Researcher: The target is RNA polymerase subunit sigma-24 from Eubacteriales, possibly just one domain of it, and the binder is a 73-residue minibinder.

Target sequence: MTREELGKLRSIQKEVELIKKELNTITEEYVTDKVTGSMVEHPYILTHFKISGYDSEGYSSKVKRLERKLKRKLDELMDERARIEEYIESIDNATVRIILRLRYINGLGWNQIGNELGYSERQCRRKYKEFFEKDVRQCPF

Starting binder: SNMDEEMRSWLIQLMERRRHILRSSGSSSERSREALRILEEALPNADSMSVQELISAFLDFLDIIEDADDDDG

In silico complex, binder last:
């Protein structure tokens, strides 16, 4: 797998993050509208129709659309994670396997990876670069 | 690691919100009750579940809820 392909999981995670933020926003708006209840002359009738007829139907439909999108993205995330894990497990070098897992599955920075392994950041970067340079140099041309 | 920890926390919050909604609605369908049962089993064990296990449980919940809507006919 290329470094670009390995980075695909992170992109999917960011899309999931955006969907969860939108769901949180919609939920907060729904709770606020329900609690804030109108104090107008016909508060029960206006509040009831507003909450039950407008906000609750709009809320349910919007949540359902977002949950379908979230389901698709979570399916993609699970598939991509499994693909990356299978690739990493095929690598003979145990140190490279750990570095790639920490980098592309856990999303750690190079300093954090070095701390986990007891290596300097420079040592981790060197082993990573050597691994991908070897794959490129194995190309006939 | 922070991404997995944030996703775990967010999944738990979302599942708790859906459990509350289903408990409050007084589920009328067997599929809605089955979906609630998934949440009722997963949430007490969430701290011992991996992020992948939580995602899988939530996907199962979403599948059942989507099918329950189709069965209203």
């Amino acid at each position: 797998m290329t470094r670009e392909e390995l980075g695909k999981l992170r992109s999917i995670q960011k899309e999931v993050e955006l969907i969860k933020k939108e769901l949180n926003t919609i939920t907060e708006e729904y709770v606020t509208d329900k609690v804030t209840g109108s104090m107008v002359e016909h508060p029960y009738i206006l509040t009831h129709f507003k909450i039950s007829g407008y906000d609750s139907e709009g809320y349910s439909s919007k949540v359902k659309r977002l949950e379908r999108k979230l389901k698709r993205k979570l399916d993609e995330l699970m598939d991509e994670r499994a693909r990356i894990e299978e690739y990493i497990e095929s690598i003979d070098n145990a140190t490279v396997r750990i570095i790639l897992r920490l980098r592309y599955i856990n999303g750690l920075g190079w300093n954090q990876i070095g701390n986990e392994l007891g290596y300097s950041e420079r040592q981790c970067r060197r082993k990573y670069k050597e691994f991908f340079e070897k794959d490129v140099r194995q190309c006939p041309f | 690691s922070n991404m997995d920890e944030e996703m775990r926390s967010w999944l738990i919050q979302l599942m708790e919100r859906r459990r509350h909604i289903l408990r409050s609605s007084g589920s009328s369908s067997e599929r809605s009750r089955e979906a609630l049962r998934i949440l009722e089993e997963a949430l007490p064990n969430a701290d011992s579940m991996s992020v992948q296990e939580l995602i899988s449980a939530f996907l199962d919940f979403l599948d059942i809820i989507e099918d329950a809507d189709d069965d209203d006919g």

Where is the site?

Modeller: It is mostly helical. The target's Leu23, Leu70, Leu74 and Met78 offer hydrophobic surface among charged residues such as Lys20, Lys64, Glu67, Lys71 and Arg81, and the binder meets it with helices 1 and 3. The structures and binding effects, however plausible, are computed, not measured.

Researcher: The first trial is L14A, in helix 1, where the leucine only grazes the target's Leu23 and Leu70. Is it a predicted upgrade?

Modeller: Yes, a predicted upgrade, and it becomes the baseline, our best design so far. The alanine makes no steady contact, but the binder's Ser1, Met7 and Trp10 now reach the target's Asn106, Lys20 and Leu23 respectively, while its Arg17 loses Thr27. The helix may settle better without the leucine.

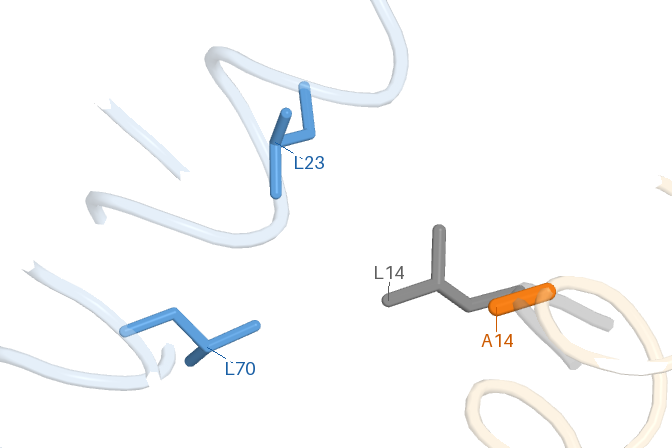
L14A beside the target's Leu23 and Leu70, with the old side chain gray, the new one orange and target residues blue. Each close-up shows one of several predicted models, with close polar atoms joined by dashes; some don't hold up in repeat predictions, and the text doesn't count them.

Researcher: In helix 3, the binder's Glu66 rests against the target's Arg68. What does E66M do to predicted affinity?

Modeller: Nothing meaningful, so the baseline stays. Methionine touches the target's Glu67, Arg68 and Lys71, but losses elsewhere, including the binder's Asp4 salt bridge to Arg81, may offset that.

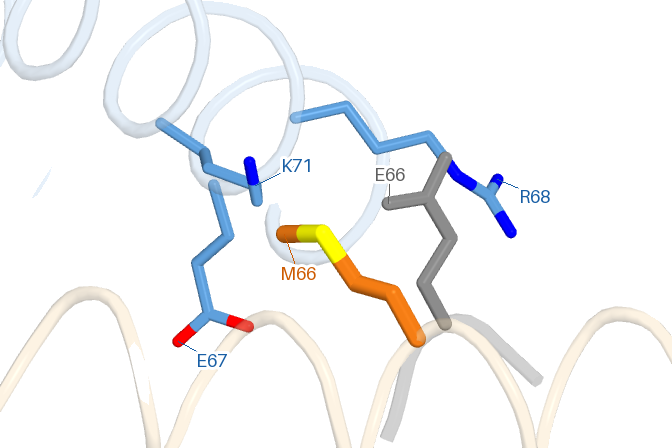
E66M with the target's Glu67, Arg68 and Lys71.

Researcher: Take A14Y/I21F/E66M. The binder's Ala14 and Ile21, both in helix 1, have no steady contact, and Glu66 touches the target's Arg68. Is binding modelled as weaker?

Modeller: No, it is predicted stronger, and all three enter the baseline. Tyr14 lies against the target's Leu23 and hydrogen-bonds to Glu67, Phe21 meets Lys50, and Met66 meets Arg68 and Lys71. The binder's Arg17 also hydrogen-bonds to Thr27. Since E66M alone does little, the aromatics probably matter, but neither is isolated.

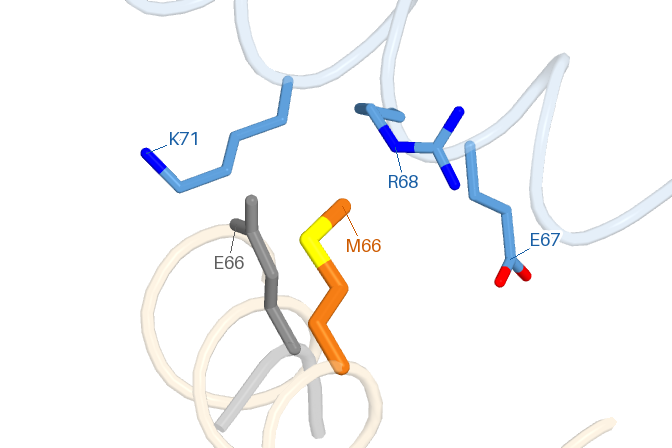
E66M, one of this trial's replacements, with the target's Glu67, Arg68 and Lys71.

Researcher: Asp4, in the binder's helix 1, forms a salt bridge with the target's Arg81. With D4E, would predicted binding get stronger?

Modeller: No, it is expected to stay about the same. Glutamate keeps the bridge, so either length of acid seems to serve. The baseline stands.

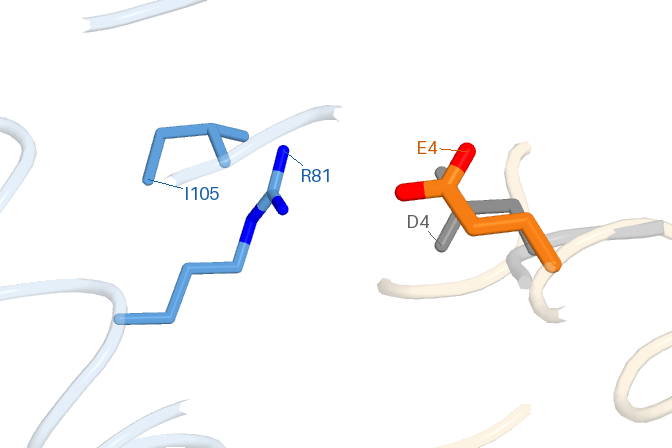
D4E with the target's Arg81 and Ile105.

Researcher: In helix 3, Gln52 touches the target's Met78, Ile55 touches Leu74 and Met78, and Asp69 pairs with Lys64. Is Q52L/I55F/D69E modelled as tighter or looser than the baseline?

Modeller: Far looser, by prediction. Leu52 hardly reaches Met78, Phe55 keeps the isoleucine's partners, and Glu69 touches Lys64 without the salt bridge. The lost bridge or the ring's bulk could be responsible, but the effects cannot be separated.

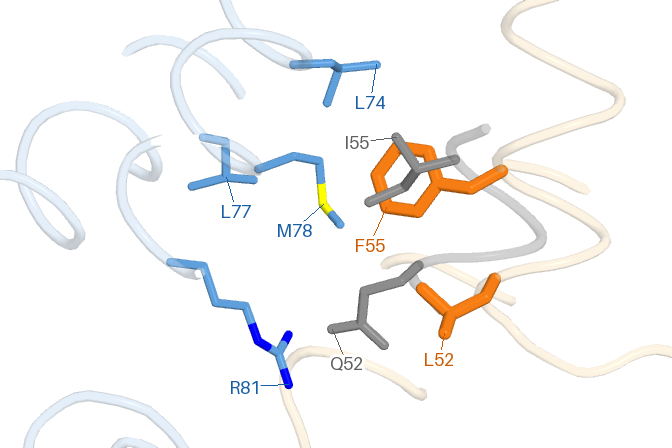
I55F and Q52L with the target's Leu74, Leu77, Met78 and Arg81.

Researcher: The binder's Arg17, in helix 1, hydrogen-bonds to the target's Thr27. Is R17N an upgrade in the predictions?

Modeller: No, it is a predicted sideways move and is not kept. Asparagine makes no steady contact, which suggests that bond contributes little.

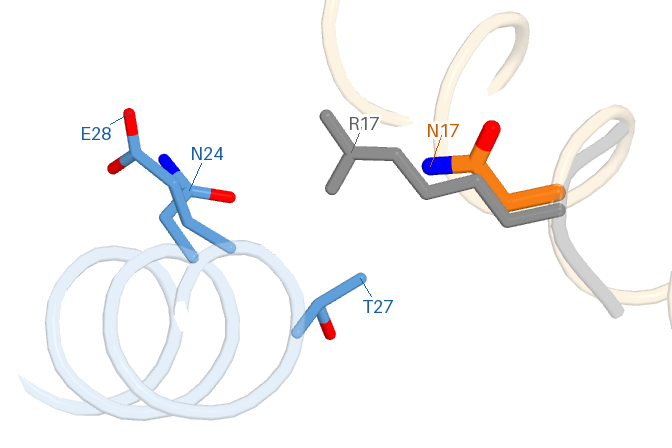
R17N with the target's Asn24, Thr27 and Glu28.

Researcher: The binder's Glu6, in helix 1, pairs with the target's Lys20 but sits near the like-charged Glu17. Arg18 pairs with Glu67, and Ile55 covers Leu74 and Met78. What does E6Y/R18Y/I55P do to computed affinity?

Modeller: It lowers computed affinity sharply. The pose shifts and both salt bridges go. Tyr6 lies against Glu17 and Lys20, Tyr18 makes only glancing contacts, and Pro55 keeps just Met78. Proline may also distort helix 3, though no single cause is isolated.

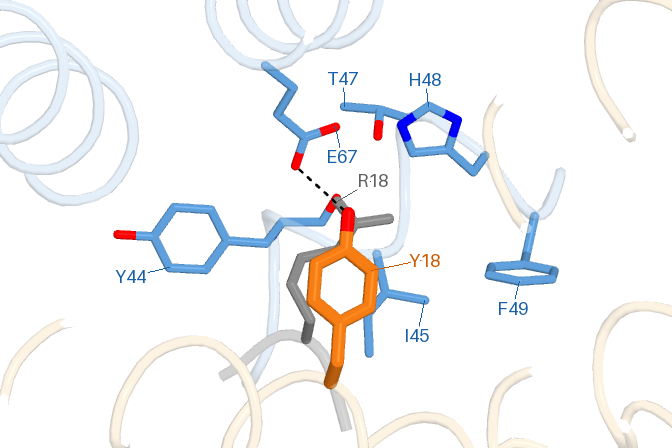
R18Y with the target's Tyr44, Ile45, Thr47, His48, Phe49 and Glu67.

Researcher: Met3, at the start of helix 1, touches the target's Gln13. Does M3T weaken predicted binding?

Modeller: No, predicted binding is essentially unchanged, and the baseline stays. The pose shifts, but threonine still reaches Gln13, so that contact apparently needs no long side chain.

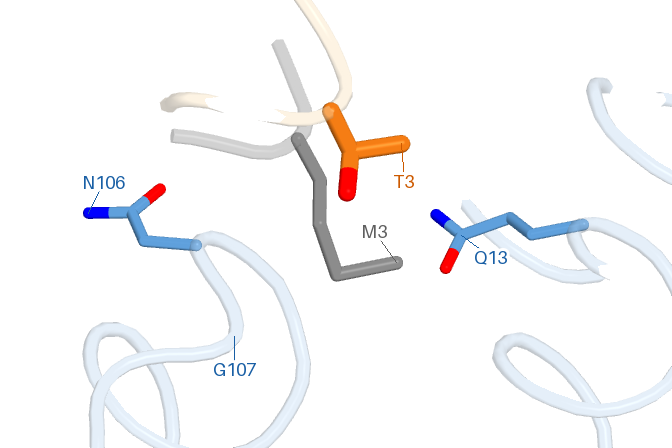
M3T with the target's Gln13, Asn106 and Gly107.

Researcher: The binder's His20, in helix 1, has no steady contact. In helix 3, Gln52 touches the target's Met78, and Phe58 sits on Leu70 and Leu74. Would H20S/Q52E/F58Y be expected to strengthen binding?

Modeller: No, it is expected to weaken it instead. Ser20 makes no steady contact, Glu52 gains a salt bridge to Arg81, and Tyr58 keeps both leucines while hydrogen-bonding to Glu67. The binder's Arg17 loses its bond to Thr27. A hydroxyl beside the leucines may be costly, but the contacts do not clearly explain the decline.

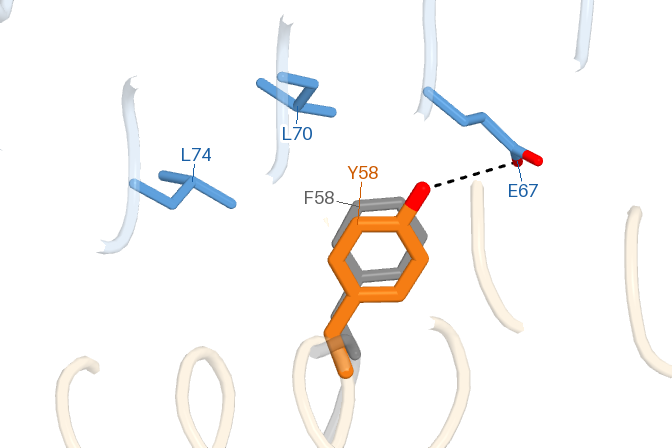
F58Y with the target's Glu67, Leu70 and Leu74.

Researcher: Now D4N/Q52M/I55M, where the old residues bridge to the target's Arg81, touch Met78, and cover Leu74 and Met78 respectively. Is the prediction tighter or looser?

Modeller: Neither; predicted affinity about matches the baseline, which stays. Asn4 hydrogen-bonds to Arg81, Met52 touches Met78 and Arg81, and Met55 adds Leu77 to the isoleucine's partners. Extra packing may balance the lost charge pair.

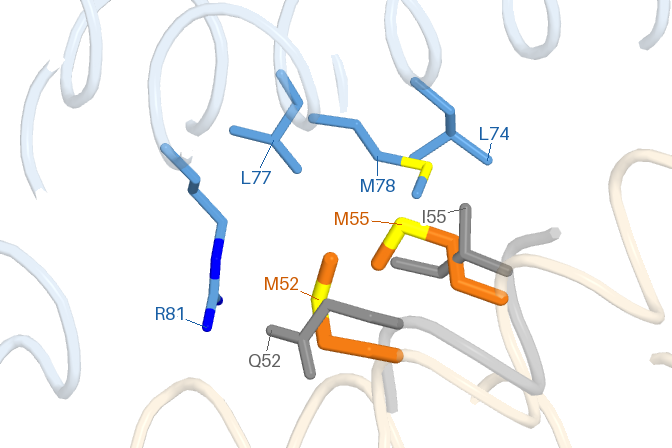
I55M and Q52M with the target's Leu74, Leu77, Met78 and Arg81.

Researcher: Is Q52E alone a predicted upgrade over the glutamine resting on the target's Met78?

Modeller: No, a sideways move in the predictions. Glutamate keeps Met78 and pairs with Arg81, but nearby Glu85 on the target may repel it. This points to H20S, F58Y or the combination for the earlier decline.

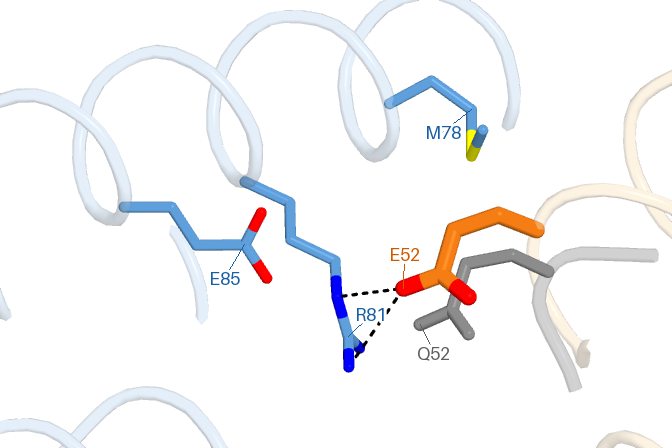
Q52E with the target's Met78, Arg81 and Glu85.

Researcher: What does E6D do to modelled affinity, given that the binder's glutamate pairs with the target's Lys20 and lies near Glu17?

Modeller: Modelled affinity holds steady, so Glu6 stays. The shorter aspartate scarcely reaches Lys20 but also avoids Glu17, so attraction and repulsion probably disappear together.

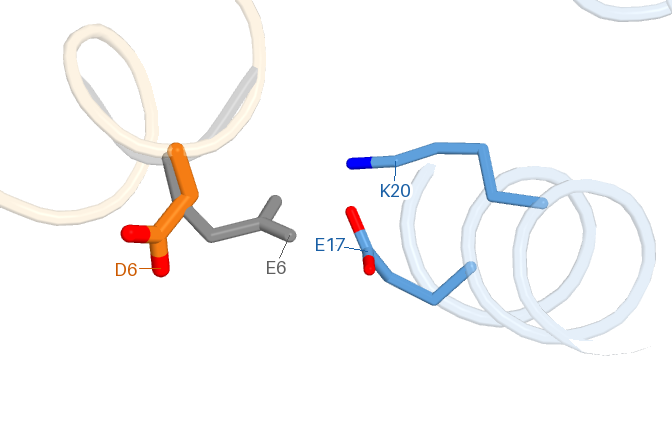
E6D with the target's Glu17 and Lys20.

Researcher: Does I55E, replacing the isoleucine on the target's Leu74 and Met78, make the binder weaker in the predictions?

Modeller: Yes, it is predicted weaker. Glutamate makes no steady contact, and the binder's Gln52 loses Met78 too. A charge likely suits this hydrophobic patch poorly, and gains elsewhere, including a salt bridge from the binder's Asp70 to Arg68, do not compensate.

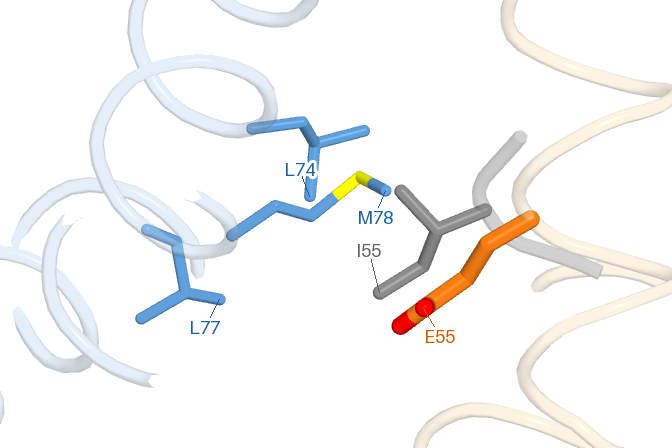
I55E with the target's Leu74, Leu77 and Met78.

Researcher: Leu59, in the binder's helix 3, lies against the target's Lys71 and Leu74. With L59W, would computed binding get stronger?

Modeller: No, computed binding weakens. Tryptophan keeps both partners and hydrogen-bonds to Asp75, but the pose shifts. The binder's Ile55 and Phe58 lose Leu74, and its Leu62 loses Lys71. The large ring seems to displace its neighbours.

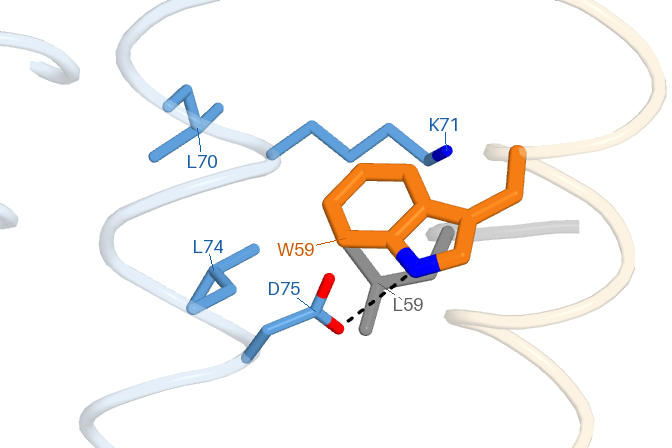
L59W with the target's Leu70, Lys71, Leu74 and Asp75.

Researcher: The binder's N-terminal Ser1 touches the target's Asn106. In helix 3, Leu62 touches Glu67 and Lys71, and Asp69 pairs with Lys64. Is S1R/L62A/D69G predicted tighter or looser?

Modeller: Much looser, in the prediction. Arg1 only skims the target around Asn106, Ala62 keeps just Lys71, Gly69 has no steady contact, and the binder's Leu59 loses Leu74. Helix 3 probably loses its grip, though the replacements are not separated.

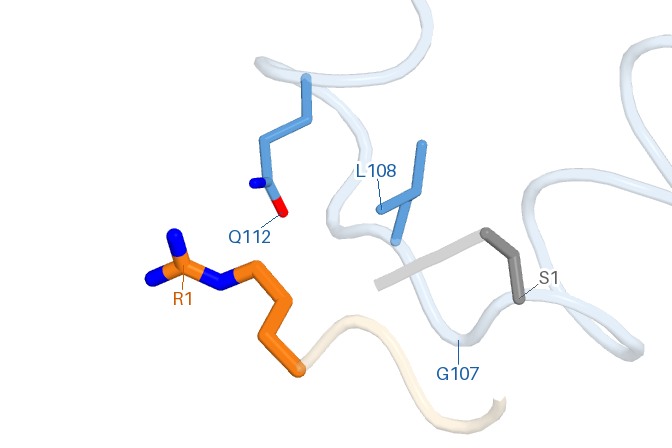
S1R, with the old binder laid onto the new pose, beside the target's Gly107, Leu108 and Gln112.

Researcher: Back to the binder's Met3, which touches the target's Gln13. Is M3Y a predicted upgrade?

Modeller: Yes, a predicted upgrade, and it joins the baseline. Tyrosine packs against Gln13, Glu17, Leu77 and Asn106, and its backbone hydrogen-bonds to that of Asn106. The binder's Asn2 and Asp4 also bond to Asn106. The ring appears to fill space that methionine and threonine leave open, anchoring this end of the helix.

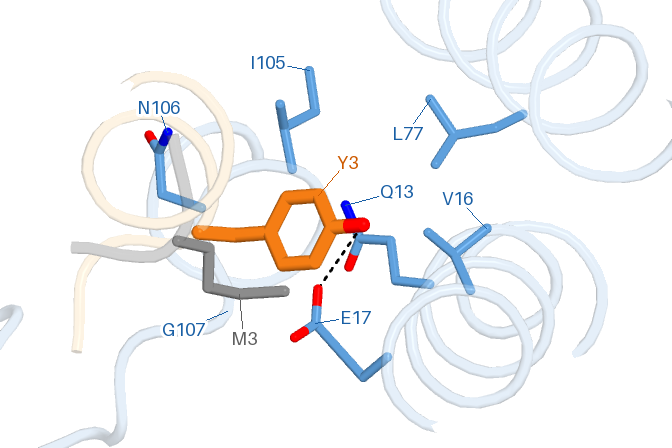
M3Y with the target's Gln13, Val16, Glu17, Leu77, Ile105, Asn106 and Gly107.

Researcher: Tyr3 has those contacts, Asp4 engages the target's Arg81 and Asn106, and Ile65 in helix 3 has no steady partner. What does Y3V/D4E/I65Y do to predicted affinity?

Modeller: It lowers predicted affinity. Val3 retains only Gln13 and the backbone bond, Glu4 keeps Arg81 but loses Asn106, and Tyr65 just brushes Glu67. Losing the ring at position 3 is a likely cause, although the other replacements may contribute.

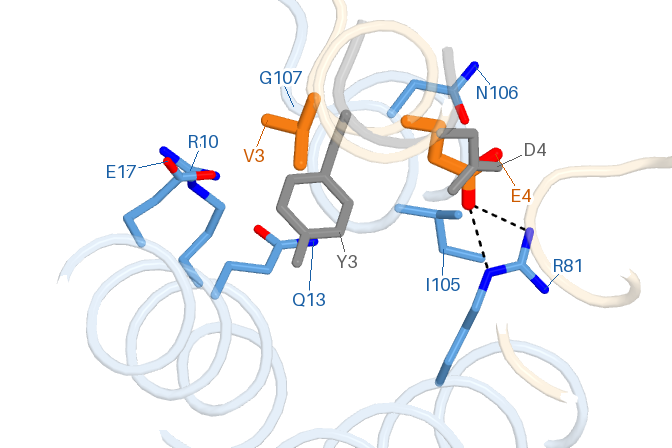
Y3V and D4E with the target's Arg10, Gln13, Glu17, Arg81, Ile105, Asn106 and Gly107.

Researcher: The binder's Asp63, in helix 3, forms a salt bridge with the target's Lys71. Does D63R weaken modelled binding?

Modeller: No, modelled binding is about unchanged, and the baseline stays. Arginine hardly touches Lys71, so that bridge seems dispensable, perhaps because it is exposed to water.

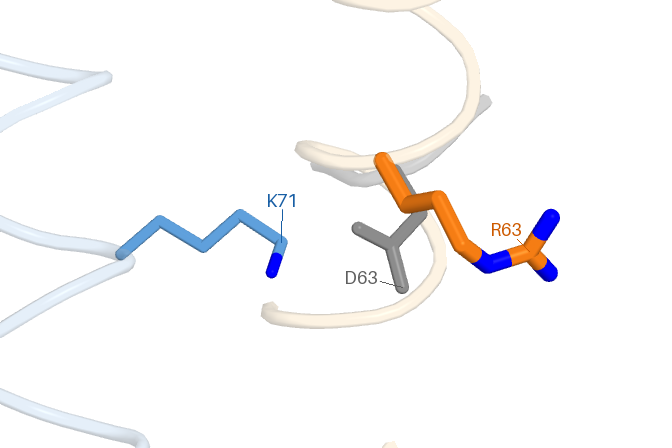
D63R with the target's Lys71.

Researcher: In this baseline, the binder's Arg17 only grazes the target's Asn24 and Thr27. Would R17L be expected to strengthen binding?

Modeller: No, it is expected to stay about the same, and is not kept. Leucine rests on Thr27, while the binder's Asp63 loses its packing against Lys71. As with asparagine, position 17 seems to matter little.

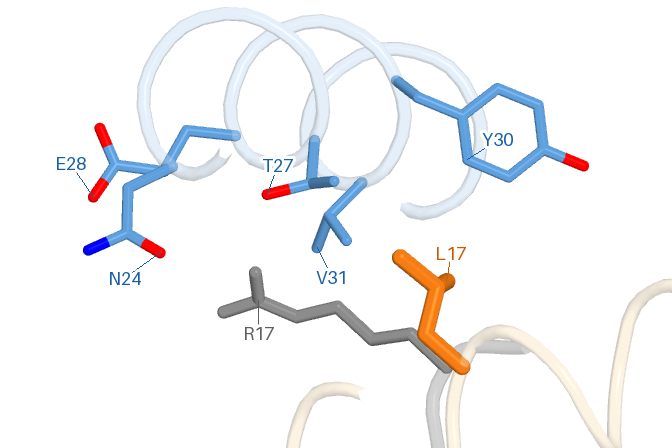
R17L with the target's Asn24, Thr27, Glu28, Tyr30 and Val31.

Researcher: Which design is best overall?

Modeller: The one carrying M3Y/L14Y/I21F/E66M relative to the start. It is predicted to bind far better than the starting design, with a confidently modelled interface.

Final binder: SNYDEEMRSWLIQYMERRRHFLRSSGSSSERSREALRILEEALPNADSMSVQELISAFLDFLDIIMDADDDDG

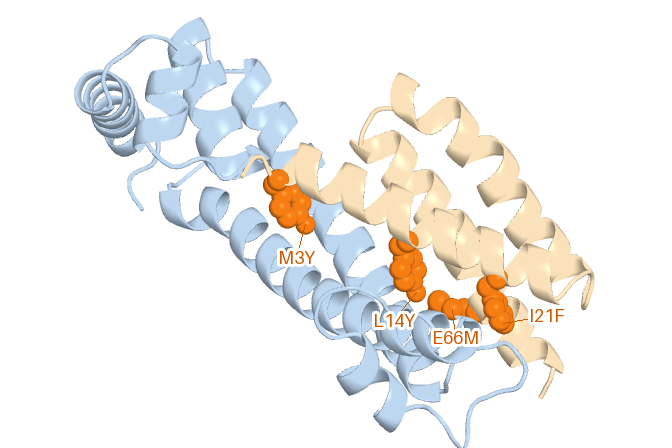
The whole final complex, with the target pale blue, the binder pale orange and side chains that differ from the start as orange spheres.

Researcher: What does this target want from a binder?

Modeller: On helix 1, the predictions favor tyrosine at position 3, against the target's Gln13, Glu17, Leu77 and Asn106. The binder's Trp10 covers Lys20, Leu23 and Leu70, and Tyr14 spans Leu23 and Glu67. Phe21, favored together with Tyr14, ends up against the target's Tyr30.

On helix 3, they favor hydrophobic side chains of the right size: Ile55, Phe58, Leu59 and Leu62, along the target's Leu70, Leu74, Met78 and the stem of Lys71. The binder's Arg18 and Asp69, paired with Glu67 and Lys64, seem worth keeping, though they change only in combined trials. Positions 17, 52 and 63 look tolerant.

The predictions argue against an acid at binder position 55, probably proline there too, and tryptophan at 59. An added salt bridge or hydrogen bond is no guarantee of better predicted binding, especially when it costs hydrophobic packing.